A binder for ThiS, a small sulfur-carrier protein of thiamine biosynthesis, has to solve a problem of mixed chemistry. The site on this Micrococcales protein is a stretch of strands and loops where oily side chains lie among charged groups and exposed backbone. Covering the oily parts displaces water, but any polar group buried along the way needs a new partner.

The target sequence was: MESRSAPVPGPGTGASLPEIEVHLFAAVAAALGAERMLLRAGTVDEALGQLRAATDAPGARVLDSCSLLVNSVVCRDRTRALAPGDRVDVLPPFAGG

The starting design, a helical minibinder of 65 residues, was: PHFSAAELEQFRHFIRVMRRRLDGYRATGDPSLIDPDNRELFNEYAEPFKDVDDPEIRRGIRENQ

A model of the two together, with the target as the first chain:
Amino acid sequence: MESRSAPVPGPGTGASLPEIEVHLFAAVAAALGAERMLLRAGTVDEALGQLRAATDAPGARVLDSCSLLVNSVVCRDRTRALAPGDRVDVLPPFAGG
Amino acid sequence: PHFSAAELEQFRHFIRVMRRRLDGYRATGDPSLIDPDNRELFNEYAEPFKDVDDPEIRRGIRENQ
Repeated sequence: MESRSAPVPGPGTGASLPEIEVHLFAAVAAALGAERMLLRAGTVDEALGQLRAATDAPGARVLDSCSLLVNSVVCRDRTRALAPGDRVDVLPPFAGG
Repeated sequence: PHFSAAELEQFRHFIRVMRRRLDGYRATGDPSLIDPDNRELFNEYAEPFKDVDDPEIRRGIRENQ
């Protein structure tokens, strides 16, 4: 990704952490106030940590019960490394049980 | 079971997300995009919607099983 005026590989860009797209569903989207976010995170767990920090205790509880997709594929290993441009979908349980 | 219009639209969005992996498989041949764990997750999410009389939902469930 390059900006119009000053692509900067310096400290302001978080050069050690990839930029990823996070897509939030249902109660997670409501808790975060967004359906789509850009985050800089090196692992799925780091991305989840940032989401938890951006919401309250009920929102964090919803996040703890979510299923995760990385590039539309189920990801059970939350220590999985992320790459620039990865898409993470965060899916809370739909069926109230 | 009856669902709100919003609940139905959220599930349709989920169908479209899960379809992206199938489209990616068609484009790249990457076998990880047809992972059985995705099918299992889809079936779990789809279970409450199995009896919904909505053609897009019925087709989406059939295509992702």

All structures and binding effects here were computed rather than measured. At the start, the binder's first helix lay across the target's Phe25, Leu91 and Phe94, while its second ran from Val74 and Arg76 to Phe94. Each trial altered the template, meaning the best design so far, and its changes were carried forward only if they improved on it.

In the first trial, changing tyrosine 45 to glutamate on the binder sent predicted binding far below the template's. Tyr45, in the second helix, had rested against the target's Pro92 and Phe94 and hydrogen-bonded to the backbone of Leu91. The variant could not be placed reliably, but a charged carboxylate was probably a poor substitute for a ring on so oily a patch.

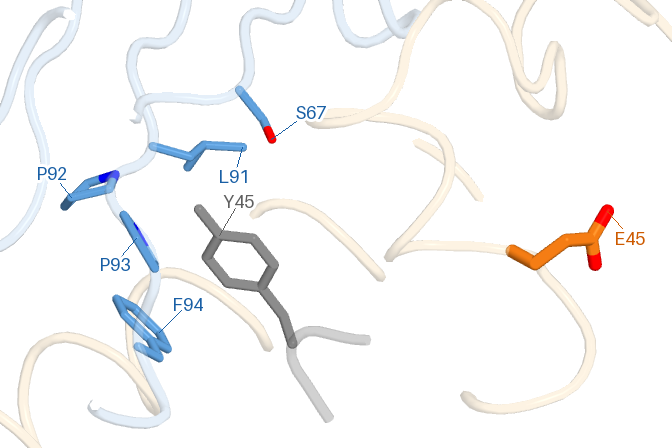
Tyrosine 45 to glutamate, laid onto the earlier pose near target Leu91, Pro92 and Phe94, with the old side chain gray, the new one orange and target residues blue. The close-ups each come from a single predicted structure, whose polar contacts are dashed; the discussion ignores those that don't recur across predictions.

Applied to the template, alanine 5 to proline was predicted to be about neutral. Neither residue kept a steady contact with the target. Proline is often tolerated near the start of a helix, which may explain why it cost nothing here.

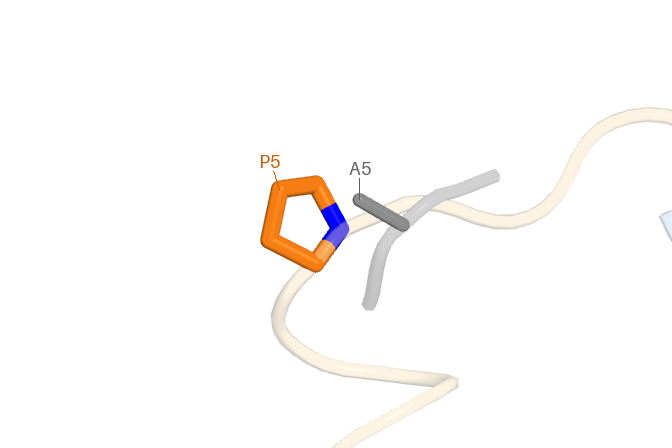
Alanine 5 to proline, with no target residue close enough to draw.

Introduced together, arginine 20 to tyrosine and leucine 33 to threonine produced a loss in predicted binding. The binder's Arg20, in the first helix, had sat near the like-charged target Arg87, and its loop residue Leu33 had grazed Asn71 and Val73. Removing a repulsion might have seemed helpful, but the variant had no dependable pose, and neither change could be blamed alone.

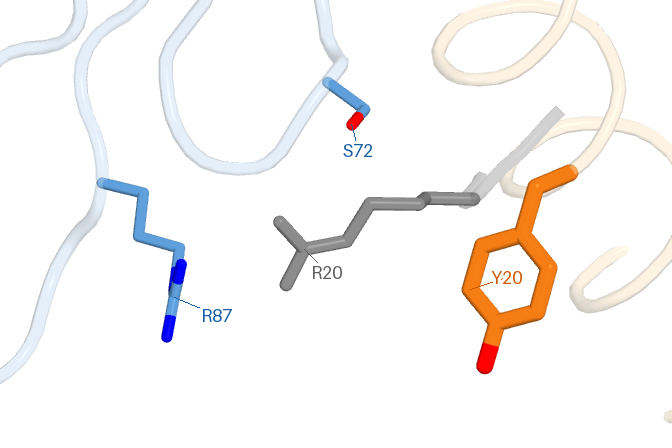
Arginine 20 to tyrosine, near target Ser72 and Arg87.

With leucine 33 changed to lysine and leucine 41 to glutamine, predicted binding fell steeply. Leu41, in the second helix, had lain against the target's Ser67 and Val74, a closer engagement than Leu33 made. The new pose was uncertain. Losing a hydrophobic contact at 41 was a plausible cause, though the lysine could have contributed.

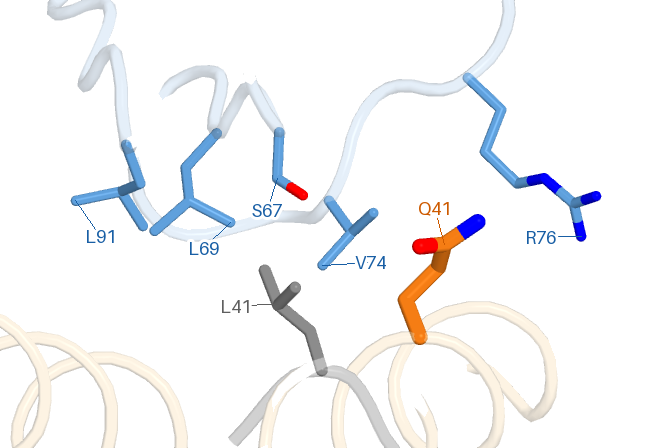
Leucine 41 to glutamine, near target Ser67, Leu69 and Val74.

Changing tyrosine 45 to tryptophan favored binding in the prediction, and this design became the template. The indole kept the contacts with the target's Pro92 and Phe94 and added packing against Phe25 and Leu91. Its hydrogen bond went to the backbone of Pro92 instead of Leu91. Set beside the glutamate result, this suggested that the patch rewarded a broad aromatic surface.

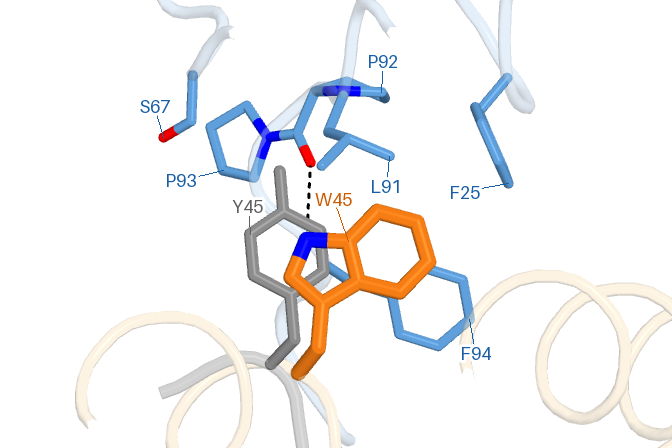
Tyrosine 45 to tryptophan, near target Phe25, Leu91, Pro92 and Phe94.

The pairing of leucine 33 to alanine with leucine 41 to tyrosine produced a computed loss in binding. Ala33 gave up a light touch on the target's Val73, while Tyr41 kept Ser67 and Val74 and even hydrogen-bonded to Ser67. However, the binder's Asp37 slipped off Val74, and Trp45 lost Phe25 and its bond to Pro92. The bulkier ring may have unsettled its neighbors, although it was not tested alone.

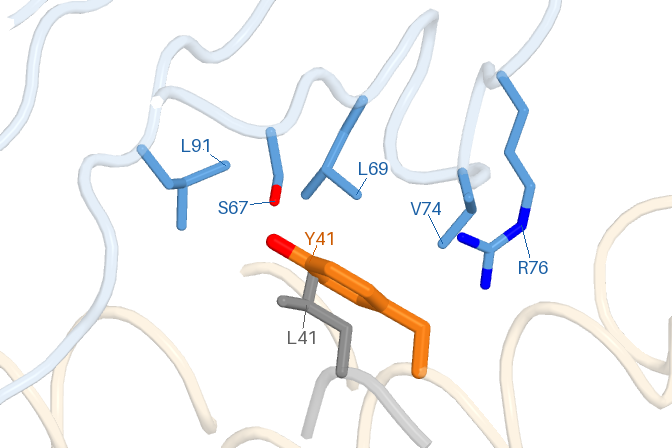
Leucine 41 to tyrosine, near target Ser67, Val74 and Leu91.

Phenylalanine 14 to tyrosine, in the first helix, left predicted binding flat. Phe14 had touched the target's Leu91, and Tyr14 also reached Pro92 and Phe94, hydrogen-bonding to the Pro92 backbone. Other contacts in that helix grew, but the binder's Val17 lost its backbone bond to Ser72, Leu41 left Ser67 and Trp45 left Phe25. Gains and losses apparently cancelled.

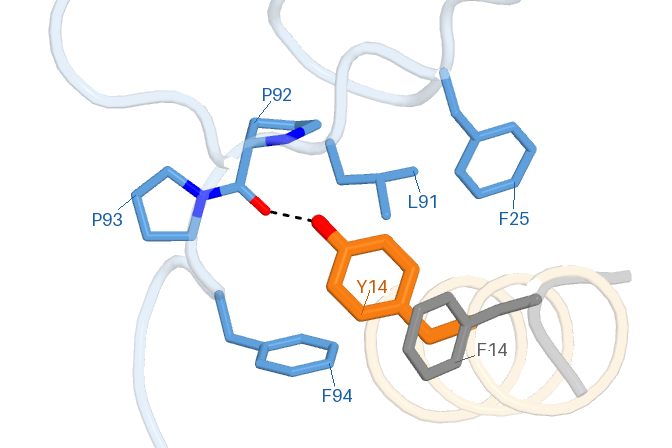
Phenylalanine 14 to tyrosine, near target Leu91, Pro92 and Phe94.

Applied together, alanine 5 to proline and aspartate 35 to valine were predicted to favor binding, and both entered the template. Pro5 stayed clear of the target, and Val35, in a loop, only brushed the target's Val73, as the aspartate had. Since proline alone had been neutral on an earlier template, position 35 was the likelier source. The contacts did not explain the gain, but removing a charge beside an oily side chain may have helped.

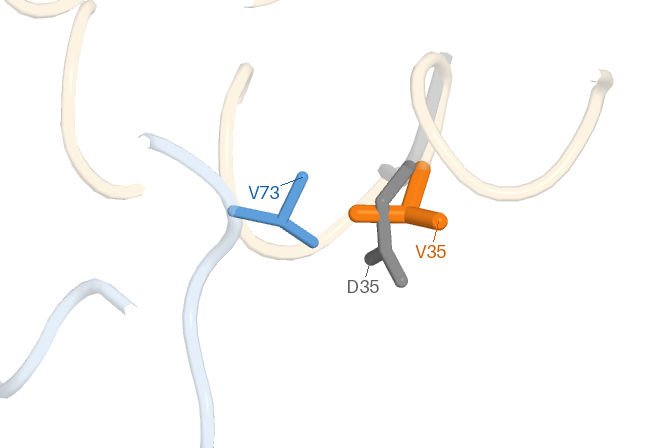
Aspartate 35 to valine, near target Val73.

Introducing phenylalanine 14 to leucine produced a large gain in predicted binding and a new template. Leu14 lost the contact with the target's Leu91 and made no steady replacement, but the whole binder shifted. Its Phe3 and Glu7 now met Phe94, and Ala6 met Ala26. Further along, Arg20 moved away from Arg87, at the price of Met18's contact with Leu69 and Val17's bond to Ser72. A ring at 14, whether phenylalanine or tyrosine, may have held the helix out of this better seating.

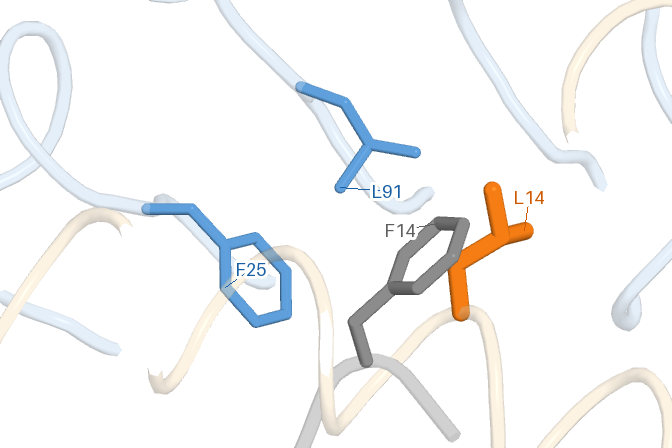
Phenylalanine 14 to leucine, near target Phe25 and Leu91.

Shortening glutamate 7 to aspartate kept predicted binding level with the template's. Asp7 still lay against the target's Phe94 but lacked the glutamate's hydrogen bond to the backbone of Ala95. That bond seemed to be worth little.

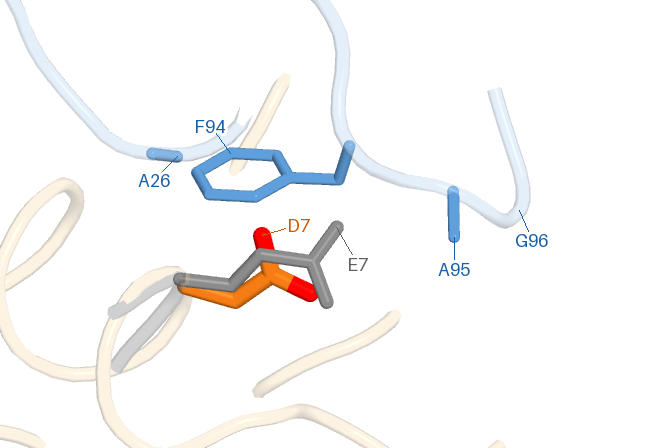
Glutamate 7 to aspartate, near target Phe94 and Ala95.

On its own, leucine 41 to asparagine strongly disfavored binding in the model. Asn41 kept the target's Val74 but lost Ser67, and the binder's Trp45 came off Leu91. New contacts from Phe3, Leu14 and Arg21 did not compensate. This single change showed that Leu41 mattered, probably because its size and nonpolar surface both suited the space.

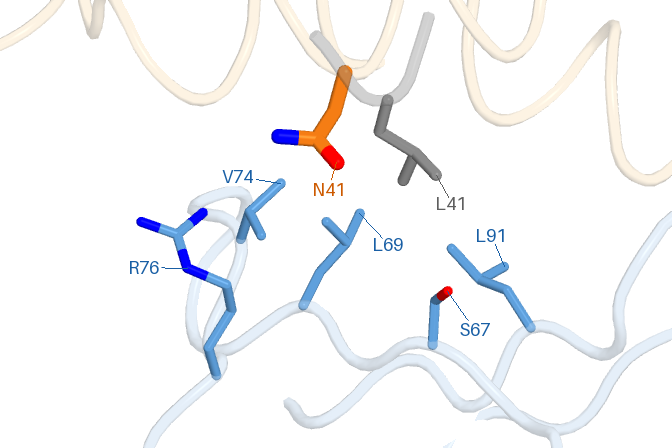
Leucine 41 to asparagine, near target Ser67, Val74 and Leu91.

Combining phenylalanine 11 to leucine with aspartate 37 to asparagine produced a large predicted loss. Leu11, in the first helix, hardly reached the target's Phe94, where the ring had packed. Asn37, in the second, kept Val74 but lost Arg76, since a neutral amide cannot form the aspartate's salt bridge. Either loss could have been responsible, and added packing by the binder's Asn38 did not offset the damage.

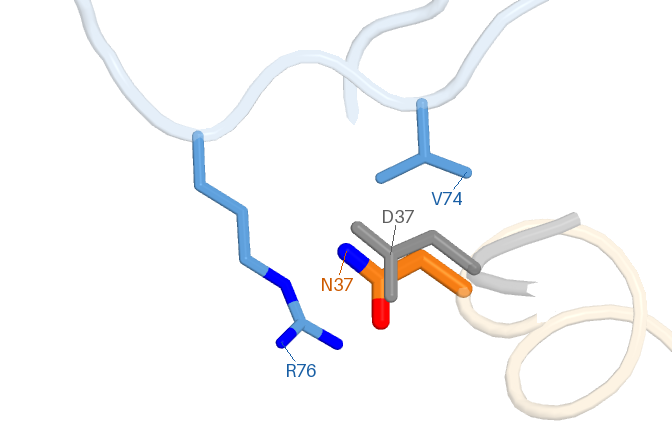
Aspartate 37 to asparagine, near target Val74 and Arg76.

With arginine 39 changed to methionine and asparagine 64 to leucine, predicted binding rose, and the pair joined the template. These positions, in the second and third helices, made no steady target contact before or after. The interface thus offered no explanation, and an effect on the binder's own fold was only a guess.

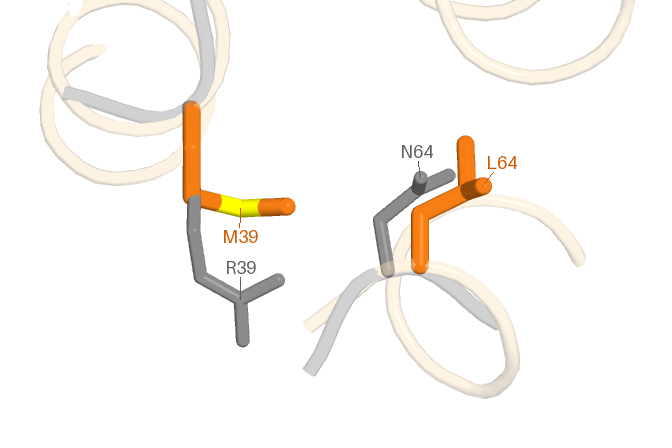
Arginine 39 to methionine and asparagine 64 to leucine, with no target residue close enough to draw.

Applied as a pair, phenylalanine 3 to histidine and valine 17 to threonine were predicted to disfavor binding. Phe3, in the opening loop, had covered the target's Phe94 and Gly96, whereas the more polar histidine held neither. Thr17 stayed against Ser72 as valine had. The binder's His13 lost packing on Asp89, while Phe11 and Arg21 gained contacts. The loss at position 3 was the most visible suspect, but it was not isolated.

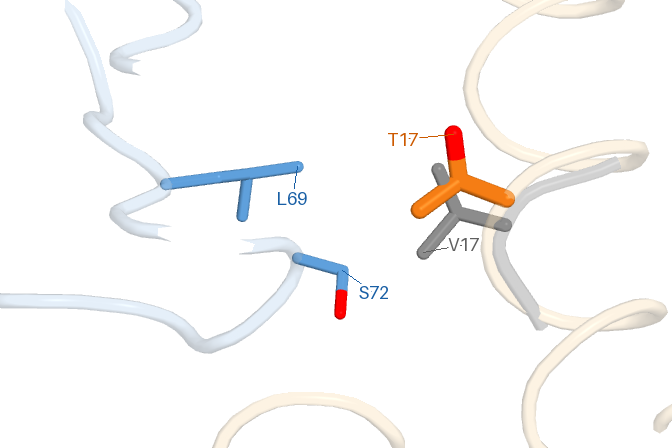
Valine 17 to threonine, near target Leu69 and Ser72.

Introduced with phenylalanine 49 to isoleucine, aspartate 37 to asparagine produced a drop in computed binding. Ile49, in the second helix, still touched the target's Phe94, although the binder's Gln10 no longer did. Asn37 again lost the salt bridge to Arg76. Both designs lacking that bridge had fared worse, which implicated it without proving the case.

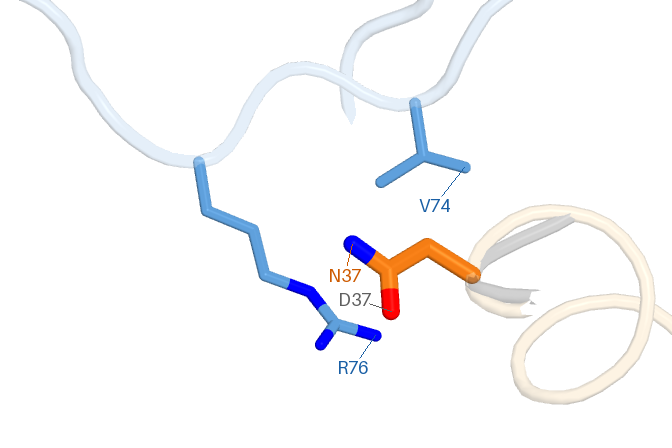
Aspartate 37 to asparagine, beside target Val74 and Arg76.

Changing glutamate 7 to threonine and leucine 41 to lysine put predicted binding far below the template's. Thr7 lost the bond to the target's Ala95 and most of its contact with Phe94, while Lys41 kept Val74 but not Ser67. The binder's Phe3 and Asp37 also lost packing, though other residues gained contacts. The result fitted a preference for leucine at 41, but the threonine may have shared the cost.

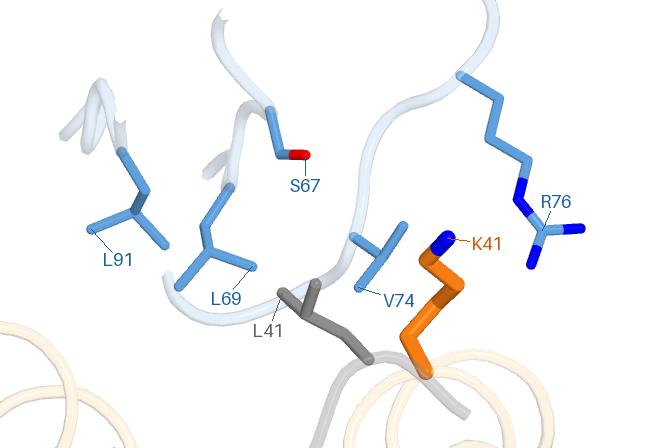
Leucine 41 to lysine, near target Ser67, Leu69 and Val74.

Valine 35 to threonine was about neutral for predicted binding. Valine had by now settled against the target's Val73, and the similarly branched threonine did the same. The position apparently accepted a hydroxyl, consistent with the idea that aspartate's charge had been the drawback.

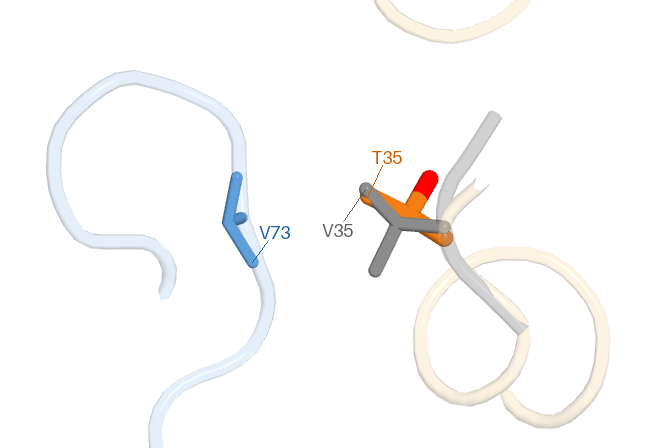
Valine 35 to threonine, near target Val73.

Introduced into the template, asparagine 38 to alanine produced a large loss in predicted binding. The amide of Asn38, in the second helix, had hydrogen-bonded to the target's backbone at Ser72 and Val74. Alanine could only skim those residues, and the binder's Glu40 also lost its salt bridge to Arg76. The asparagine had probably both satisfied the exposed backbone and held the helix in position.

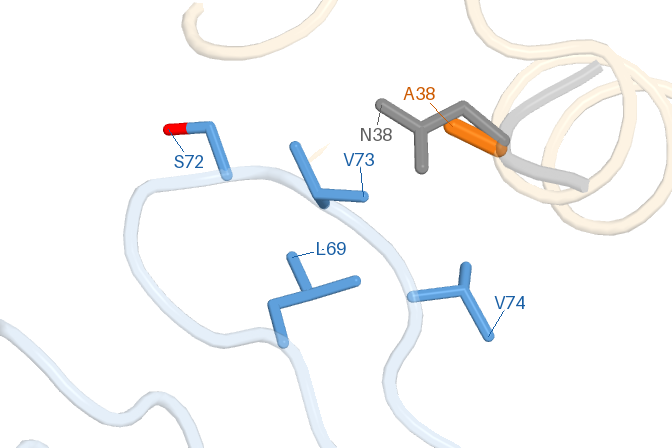
Asparagine 38 to alanine, near target Ser72, Val73 and Val74.

The best design overall carried Pro5, Leu14, Val35, Met39, Trp45 and Leu64. It had a confidently modelled interface and was predicted to bind far better than the start.

Its sequence was: PHFSPAELEQFRHLIRVMRRRLDGYRATGDPSLIVPDNMELFNEWAEPFKDVDDPEIRRGIRELQ

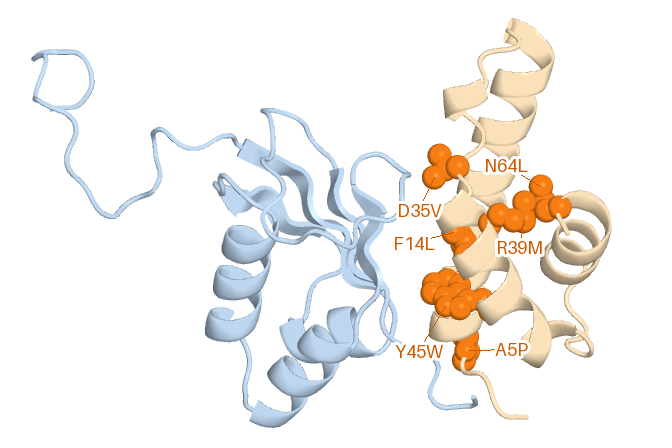
The final complex, with the target pale blue, the binder pale orange and side chains that differ from the start as orange spheres.

The predictions favored a binder that covered the target's Leu91 and Phe94 with a large aromatic, tryptophan at 45. In the final model, the binder's Phe3, Glu7, Gln10 and Phe49 also gathered around Phe94, and His13 met Phe25 and Asp89. Across the site, the predictions favored leucine at 41 against Ser67 and Val74, and asparagine at 38 to pair with the target's backbone. With less certainty, they favored aspartate at 37 facing Arg76 and a small uncharged residue at 35 beside Val73. At 14 they preferred leucine to a ring, even though it touched less. The things to avoid were an acid at 45, a polar or bulky replacement at 41, and loss of the amide at 38.